Design review of a nanobody against a Flavobacteriaceae iron-sulfur subunit

The starting design was a 117-residue nanobody that sat across strands and loops of its target, the ubiquinol-cytochrome c reductase iron-sulfur subunit from Flavobacteriaceae, using all three CDRs and part of its framework. Every structure and binding change here was computed rather than measured.

Target sequence: MLRVSKGEFQQVKGEKQIERDFVVIQSHSMRYPIGIFKTQNSDYLASLMQCTHRGCELNIGGGIFNCPCHGSEFDPSGRVLEGLAEENLKSFEITADNENIYVHVS

Starting design: QVQLVESGGGLVQPGGSLRLSCAASRSISSFFYMGWYRQAPGKERESVASHYPGDLKFYADSVKGRFTISRDNAKNTVYLQMNSLKPEDTAVYYCTTKSDSEPGMSWGQGTQVTVSS

Predicted starting complex, target first:
């Protein structure tokens, strides 16, 4: 179980604090990062950033997951939107308290 | 197959606003995804805003706080309100949708947005 501070969604730009919709977490025990989107309802969506087409590492931009290898795209819950991938991303259950979220990786 | 028709693009000065509309040929309540992409000259297209069931919305970092996606189910229409426009927002904007019952996204033909002083 990975613990992630809710403060990871805050970004300081100059004198302003900007809340991001997502964080990317890399655990030493995992080959691929986990992408976590935060919804307006304070729910969280966690997906493994491994493309289901050929296993390329994804990136996050534009509010979605993007595969740089063959153009596959996935929504914040990991559902396939476009490209050659035919399977949704692996997802993880999340629990939270007032300060942290917990990603259940097994 | 759903048909999507974008409108509302145009020429605007930096700092200005535009509202893009995307009219769908059938009920939008059956789609789990509706969104806006843009493609600037010489660049790959990019997702800028998305709308999911439960009124969940996600944005590119470059537009968050300036753009708002919304939908009107009675009119089968998705909107993109674009405020505080910058020259870097210049692009063709495309509306897209996806449902669980179809293998790919449906795309509009696009509407040009040009931000120039």
């Amino acid at each position: 179980m990975l613990r992630v501070s809710k403060g990871e969604f805050q970004q300081v730009k100059g004198e302003k604090q900007i809340e991001r919709d997502f964080v990317v977490i890399q655990s030493h025990s995992m080959r691929y990062p986990i992408g976590i989107f935060k919804t307006q309802n304070s729910d969280y969506l966690a997906s493994l950033m491994q493309c289901t087409h050929r296993g390329c590492e994804l990136n996050i931009g534009g509010g979605i997951f993007n595969c740089p290898c063959h153009g596959s795209e996935f929504d914040p819950s990991g559902r396939v939107l476009e490209g050659l991938a035919e399977e949704n991303l692996k997802s993880f259950e999340i629990t939270a308290d007032n300060e942290n979220i917990y990603v259940h990786v097994s | 197959q759903v048909q999507l028709v974008e409108s509302g693009g145009g020429l605007v000065q930096p700092g200005g606003s535009l509202r893009l509309s995307c009219a769908a040929s059938r009920s939008i309540s059956s789609f789990f995804y509706m969104g806006w992409y843009r493609q600037a000259p010489g660049k790959e297209r990019e997702s800028v805003a998305s709308h999911y069931p439960g009124d969940l919305k996600f944005y590119a970092d470059s537009v968050k706080g300036r753009f708002t996606i919304s939908r009107d189910n009675a009119k089968n229409t998705v909107y993109l309100q674009m405020n505080s426009l910058k020259p870097e927002d210049t692009a063709v904007y495309y509306c897209t949708t996806k449902s669980d019952s179809e293998p790919g996204m449906s795309w509009g033909q696009g509407t040009q947005v040009t931000v120039s002083s």

Numbering is sequential along each chain and follows no antibody scheme. The binder's Phe58 lay against target Asp21, Phe37 and Pro76, while its Phe32, Tyr33, Lys98 and Met105 gathered around target Leu81. Binder Arg45, Asp61, Lys64 and Asp100 formed salt bridges with target Glu82, Arg20, Asp21 and Arg79, respectively.

Round 1 swapped tyrosine 59 to phenylalanine, and the nanobody ended up a stronger predicted binder, becoming the running best. A backbone hydrogen bond to target Asp21 gave way to glancing contact with target Asp21, Gly62 and Gly63, which did not explain the gain.

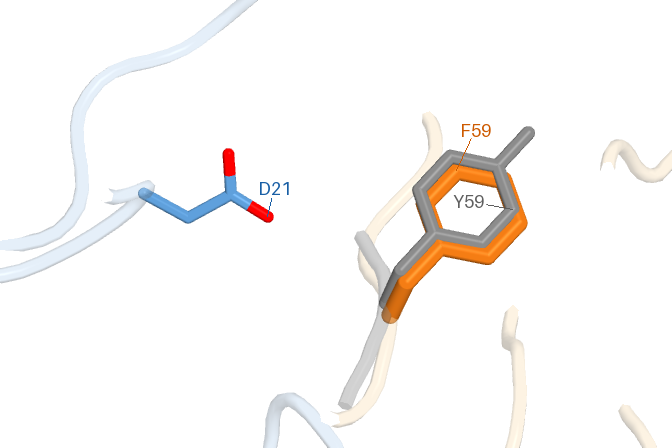
Tyrosine 59 to phenylalanine beside target Asp21, with the old side chain gray, the new one orange and the target blue. These views use one predicted model apiece and draw its polar contacts as dashes; the description keeps to bonds found in a majority of the models.

Engineered into the running best in round 2, the lysine 57 to proline mutation greatly loosened predicted binding. The lysine's backbone had hydrogen-bonded to target Gln40, and the variant could not be placed reliably. Proline lacks an amide hydrogen and restricts the backbone, so it may have distorted CDR2.

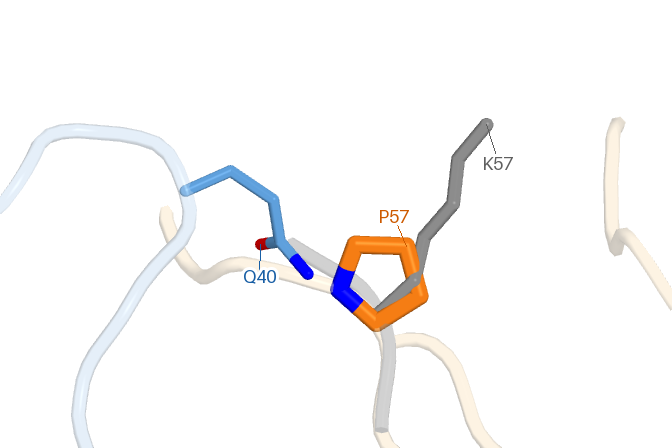
Lysine 57 to proline, laid onto the earlier pose near target Gln40.

I'd call round 3, phenylalanine 32 to tryptophan with phenylalanine 58 to tyrosine, a heavy loser for predicted binding. Trp32 still met target Arg79 and Leu81, but Tyr58 lost target Thr39 and Gly63, and binder Lys57 lost its bond to target Gln40. The added hydroxyl may have fitted poorly, though neither mutation was tested alone.

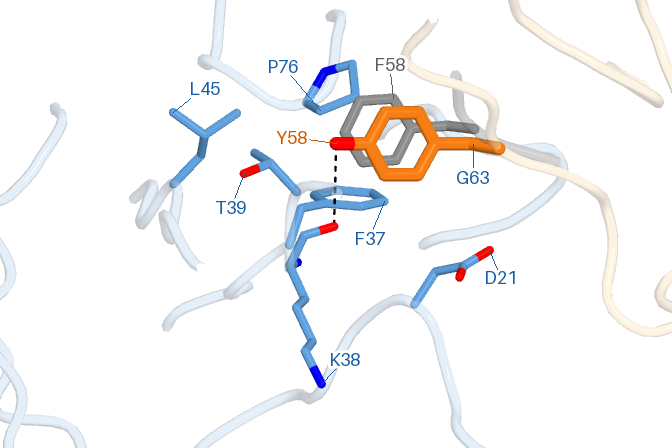
Phenylalanine 58 to tyrosine among target Asp21, Phe37, Thr39, Gly63 and Pro76.

Round 4 changed phenylalanine 58 to aspartate, leaving a far weaker predicted binder with no dependable placement. The ring had nestled among target Asp21, Phe37, Thr39, Gly63 and Pro76. Aspartate probably left that space unfilled while bringing a like charge toward target Asp21.

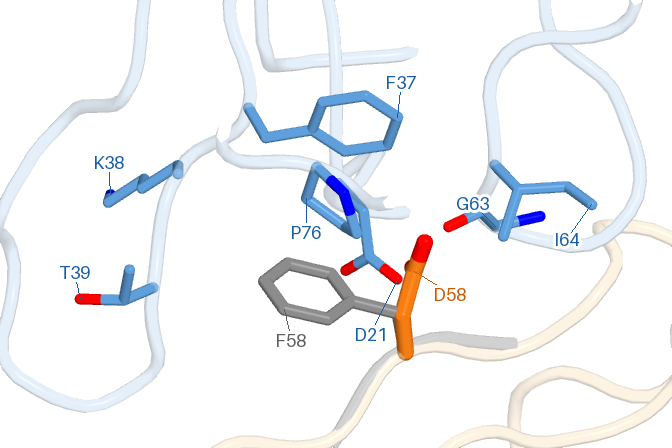
Phenylalanine 58 to aspartate, laid onto the earlier pose among target Asp21, Phe37 and Pro76.

Introduced in round 5, the phenylalanine 59 to valine mutation sharply loosened modelled binding. Both residues only grazed the target, so contacts explained little. A ring here may help support the shape of CDR2.

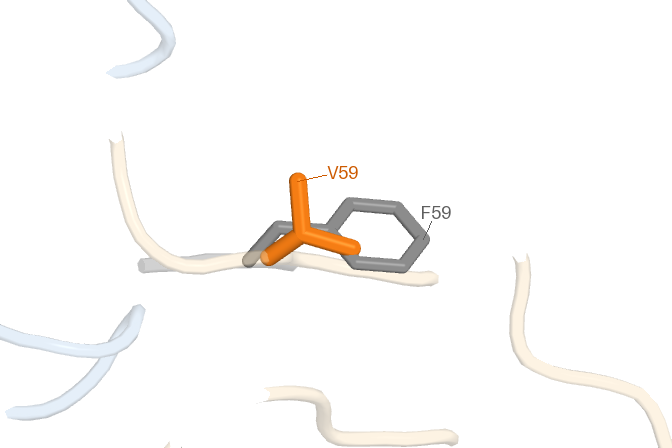
Phenylalanine 59 to valine, with no target residue close enough to draw.

I'd call round 6, aspartate 55 to valine with leucine 56 to isoleucine, a loser for predicted binding. Position 55 still skimmed target Gln40, and position 56 still rested on target Thr39. Binder Phe58 gained target Lys38, but binder Ala60 and Lys64 lost packing against target Gly62 and Asp21, respectively, suggesting a less favorable seating.

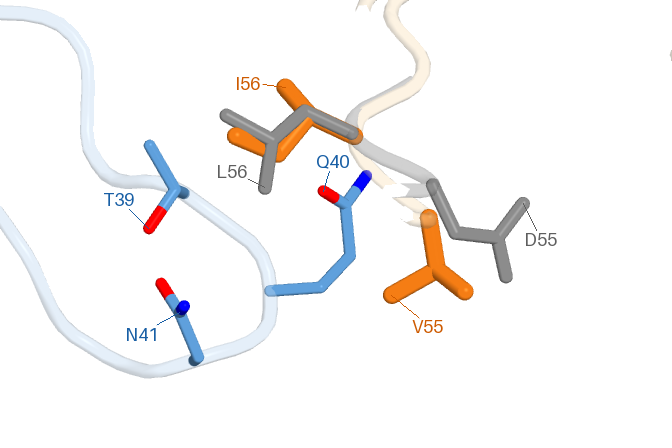
Leucine 56 to isoleucine and aspartate 55 to valine near target Thr39, Gln40 and Asn41.

Round 7 swapped proline 103 to methionine, and the variant was predicted to bind much like the running best, which stayed. Proline had only brushed target Leu81 and methionine found no lasting partner, so this CDR3 position seemed to contribute little.

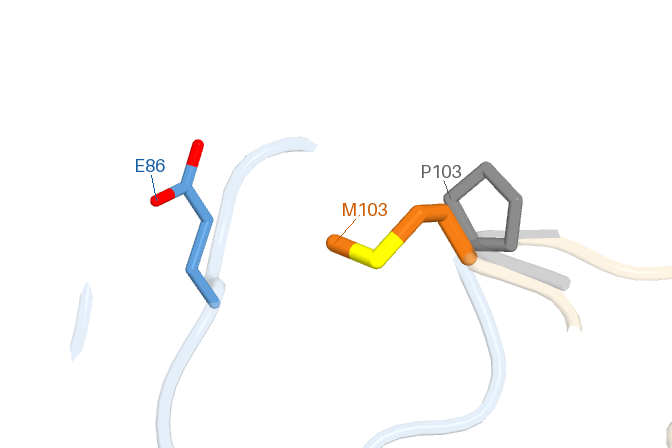
Proline 103 to methionine, shown with target Glu86.

Engineered together in round 8, tyrosine 52 to phenylalanine and leucine 56 to glutamate tightened predicted binding and were carried forward. Phe52 kept the contacts with target Asp75 and Pro76 without a hydroxyl. Glu56 retained target Thr39 and reached target Gln40, hydrogen-bonding to its backbone, which a leucine side chain cannot do. Binder Asp55 replaced Lys57 in bonding to that glutamine, while binder Ser50 bonded to the backbone of target Gly62 and binder Tyr33 met target Ile64. This network may explain the gain, but the credit belonged to the pair.

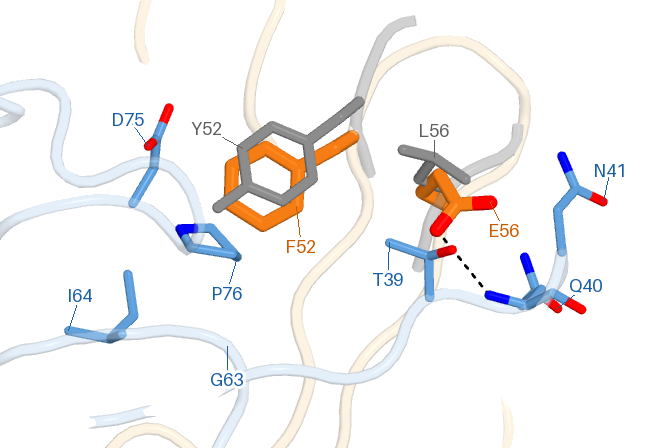
Tyrosine 52 to phenylalanine and leucine 56 to glutamate with target Thr39, Gln40, Asp75 and Pro76.

I'd call round 9, which took phenylalanine 32 to tyrosine, phenylalanine 59 back to tyrosine and methionine 105 to lysine, a winner for predicted binding, and all three were kept. Tyr32 added a hydrogen bond to target Asp75 while staying against target Arg79 and Leu81. Tyr59 kept a backbone bond to target Asp21 that Phe59 had by then regained. Lys105 turned methionine's packing against target Glu73 into a salt bridge and kept the backbone bond to target Glu82, although binder Trp107 lost its own bond there. A positive charge plausibly suited this acidic patch, but no mutation was isolated.

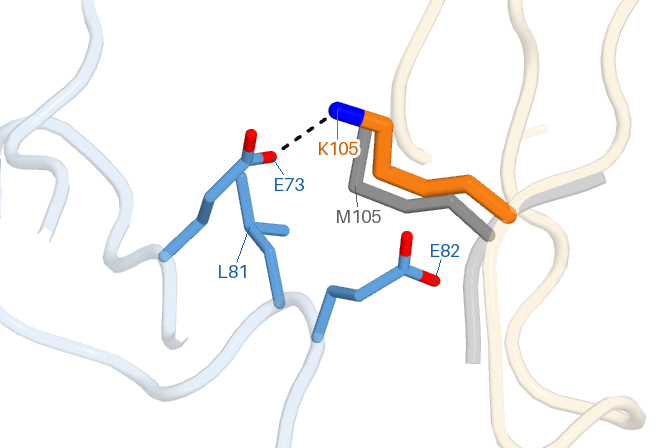
Methionine 105 to lysine beside target Glu73, Leu81 and Glu82.

Round 10 changed lysine 57 to threonine, and predicted binding ended up about level, so lysine stayed. Threonine hydrogen-bonded to target Gln40, which lysine had only grazed, yet the extra bond brought no evident benefit.

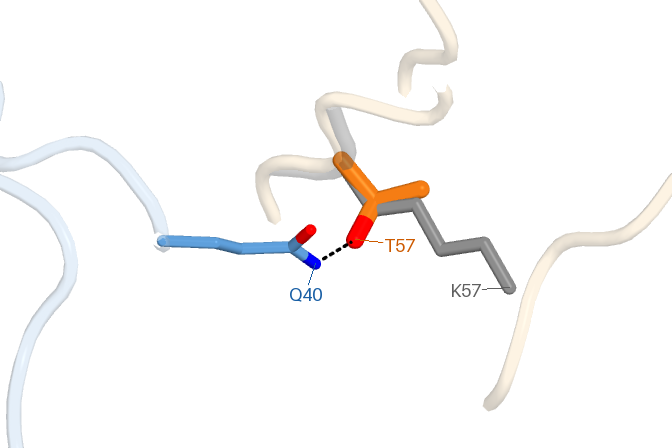
Lysine 57 to threonine beside target Gln40.

Built into the running best in round 11, tyrosine 32 to valine and proline 103 to threonine roughly preserved modelled binding and were not kept. Val32 gave up target Asp75, Arg79 and Leu81, while position 103 remained peripheral. New contacts with target Leu81, packing from binder Tyr33 and a hydrogen bond from binder Lys98, may have compensated.

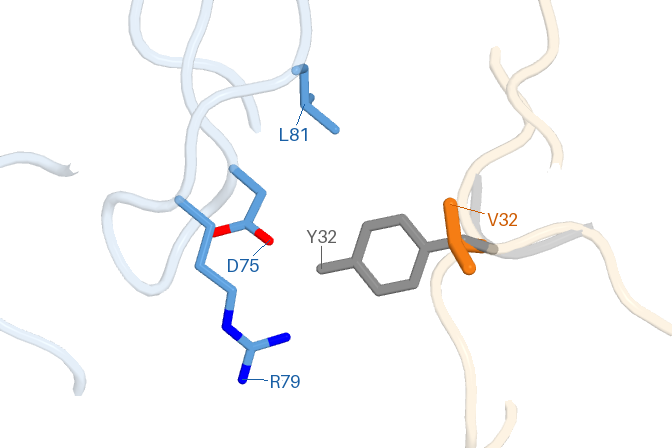
Tyrosine 32 to valine with target Asp75, Arg79 and Leu81.

I'd call round 12, phenylalanine 52 to proline with tyrosine 59 to tryptophan, a loser by a wide margin for predicted binding. Phe52 had covered target Asp75, Pro76 and Leu81, Tyr59 had bonded to target Asp21, and the variant found no trustworthy position. The missing ring, a strained backbone or tryptophan's bulk could each have been responsible.

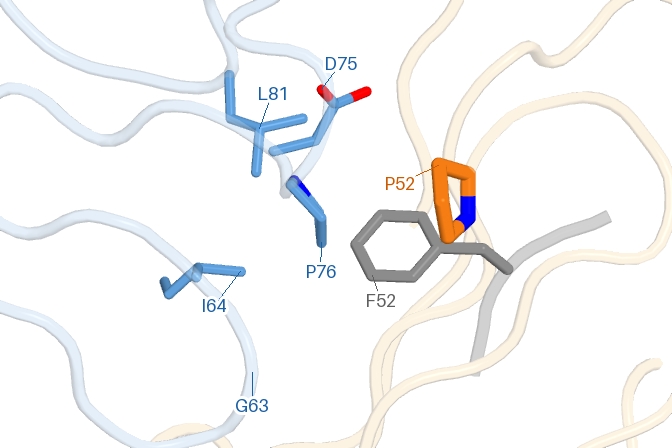
Phenylalanine 52 to proline near target Ile64, Asp75, Pro76 and Leu81.

Round 13 swapped tyrosine 32 to phenylalanine and serine 50 to asparagine, giving a much weaker predicted binder. Phe32 lost the bond to target Asp75. Asn50 kept the bond to the backbone of target Gly62, but binder Tyr33 moved from target Ile64 to Leu81. Since round 11 tolerated losing the Asp75 bond, crowding at position 50 seemed the likelier cause, though unproven.

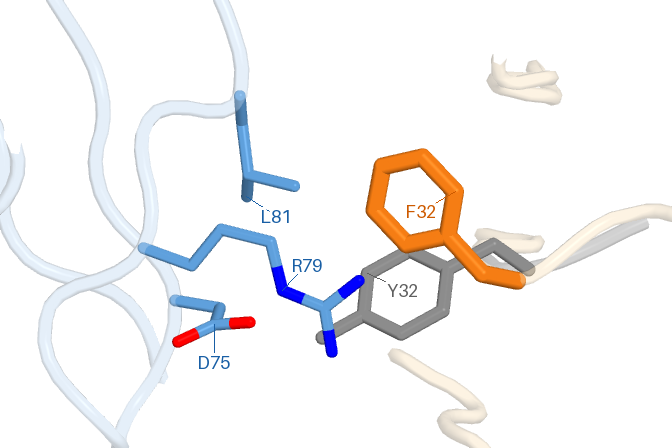
Tyrosine 32 to phenylalanine with target Asp75, Arg79 and Leu81.

Engineered together in round 14, serine 50 to leucine, glutamate 56 to leucine and phenylalanine 58 to tyrosine greatly loosened predicted binding. The leucines forfeited hydrogen bonds to the target backbone at Gly62 and Gln40. Tyr58 left target Asp21, Phe37, Thr39 and Pro76, lying only against target Gly62 and Gly63. Any of these losses could have mattered.

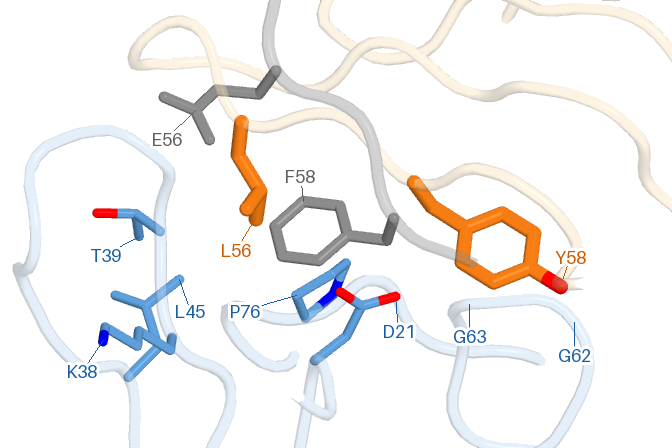
Phenylalanine 58 to tyrosine and glutamate 56 to leucine among target Asp21, Thr39, Gly62, Gly63 and Pro76.

I'd call round 15, tyrosine 32 to aspartate with tyrosine 59 to asparagine, a loser for computed binding. Asp32 held none of tyrosine's contacts, perhaps repelled by target Asp75. Asn59 kept the backbone bond to target Asp21, but binder Phe58 lost target Thr39 and binder Lys64 lost its bond to target Glu19, consistent with a supporting role for the ring at 59.

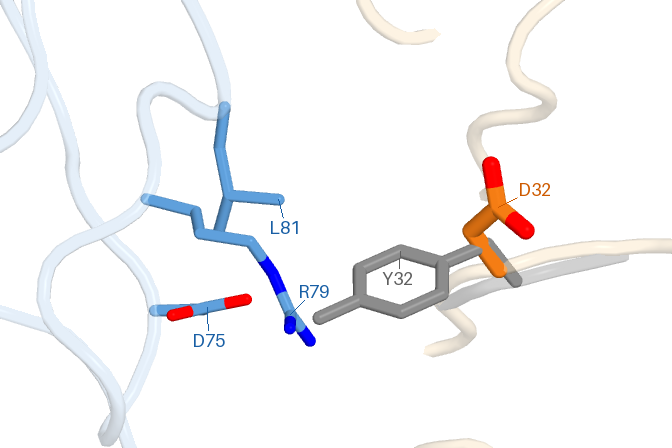
Tyrosine 32 to aspartate with target Asp75, Arg79 and Leu81.

Round 16 swapped phenylalanine 52 to glutamate, aspartate 55 to phenylalanine and aspartate 100 to tyrosine, and the nanobody ended up a far weaker predicted binder. Its placement was too uncertain to assign contacts. Glu52 may have been repelled by target Asp75, where the ring had rested, and Phe55 may have disturbed the backbone bond to target Gln40. Asp100 had by then only brushed target Arg79.

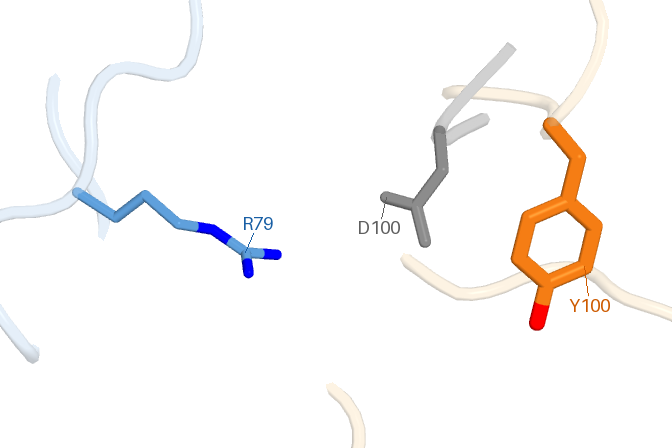
Aspartate 100 to tyrosine, laid onto the earlier pose near target Arg79.

The best design overall came from round 9 and was predicted to bind far better than the start, with a confidently modelled interface. It carried Tyr32, Phe52, Glu56 and Lys105, with position 59 back at its original tyrosine.

Final design: QVQLVESGGGLVQPGGSLRLSCAASRSISSFYYMGWYRQAPGKERESVASHFPGDEKFYADSVKGRFTISRDNAKNTVYLQMNSLKPEDTAVYYCTTKSDSEPGKSWGQGTQVTVSS

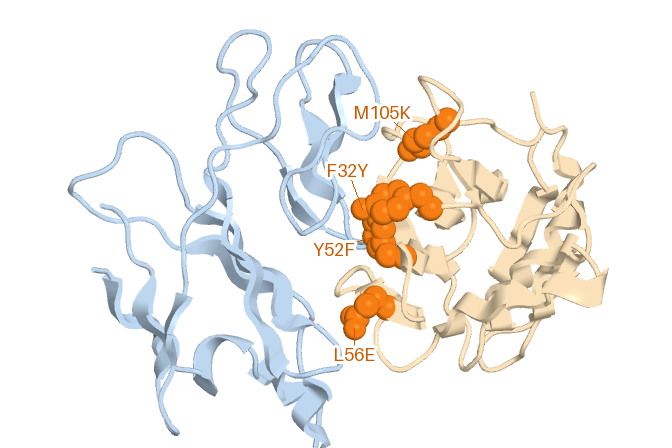
The final complex, with the target pale blue, the binder pale orange and side chains that differ from the start as orange spheres.

The predictions favored a binder anchored by CDR2, with Phe58 against target Phe37 and Pro76, Phe52 over target Asp75, Pro76 and Leu81, and phenylalanine or tyrosine at 59. Around those rings they favored polar partners, judged only in combinations: a small Ser50 for target Gly62, Glu56 for target Gln40, and Lys105 for target Glu73 and Glu82. Binder Tyr32 suited target Asp75 but appeared replaceable, as did binder Pro103. The salt bridges from binder Asp61 and Lys64 to target Arg20 and Asp21 were present at both start and finish, though never tested by mutation. The predictions argued directly against proline at binder position 57, aspartate at 58 and valine at 59, and more tentatively against tyrosine at 58, larger residues at 50, and proline or glutamate at 52.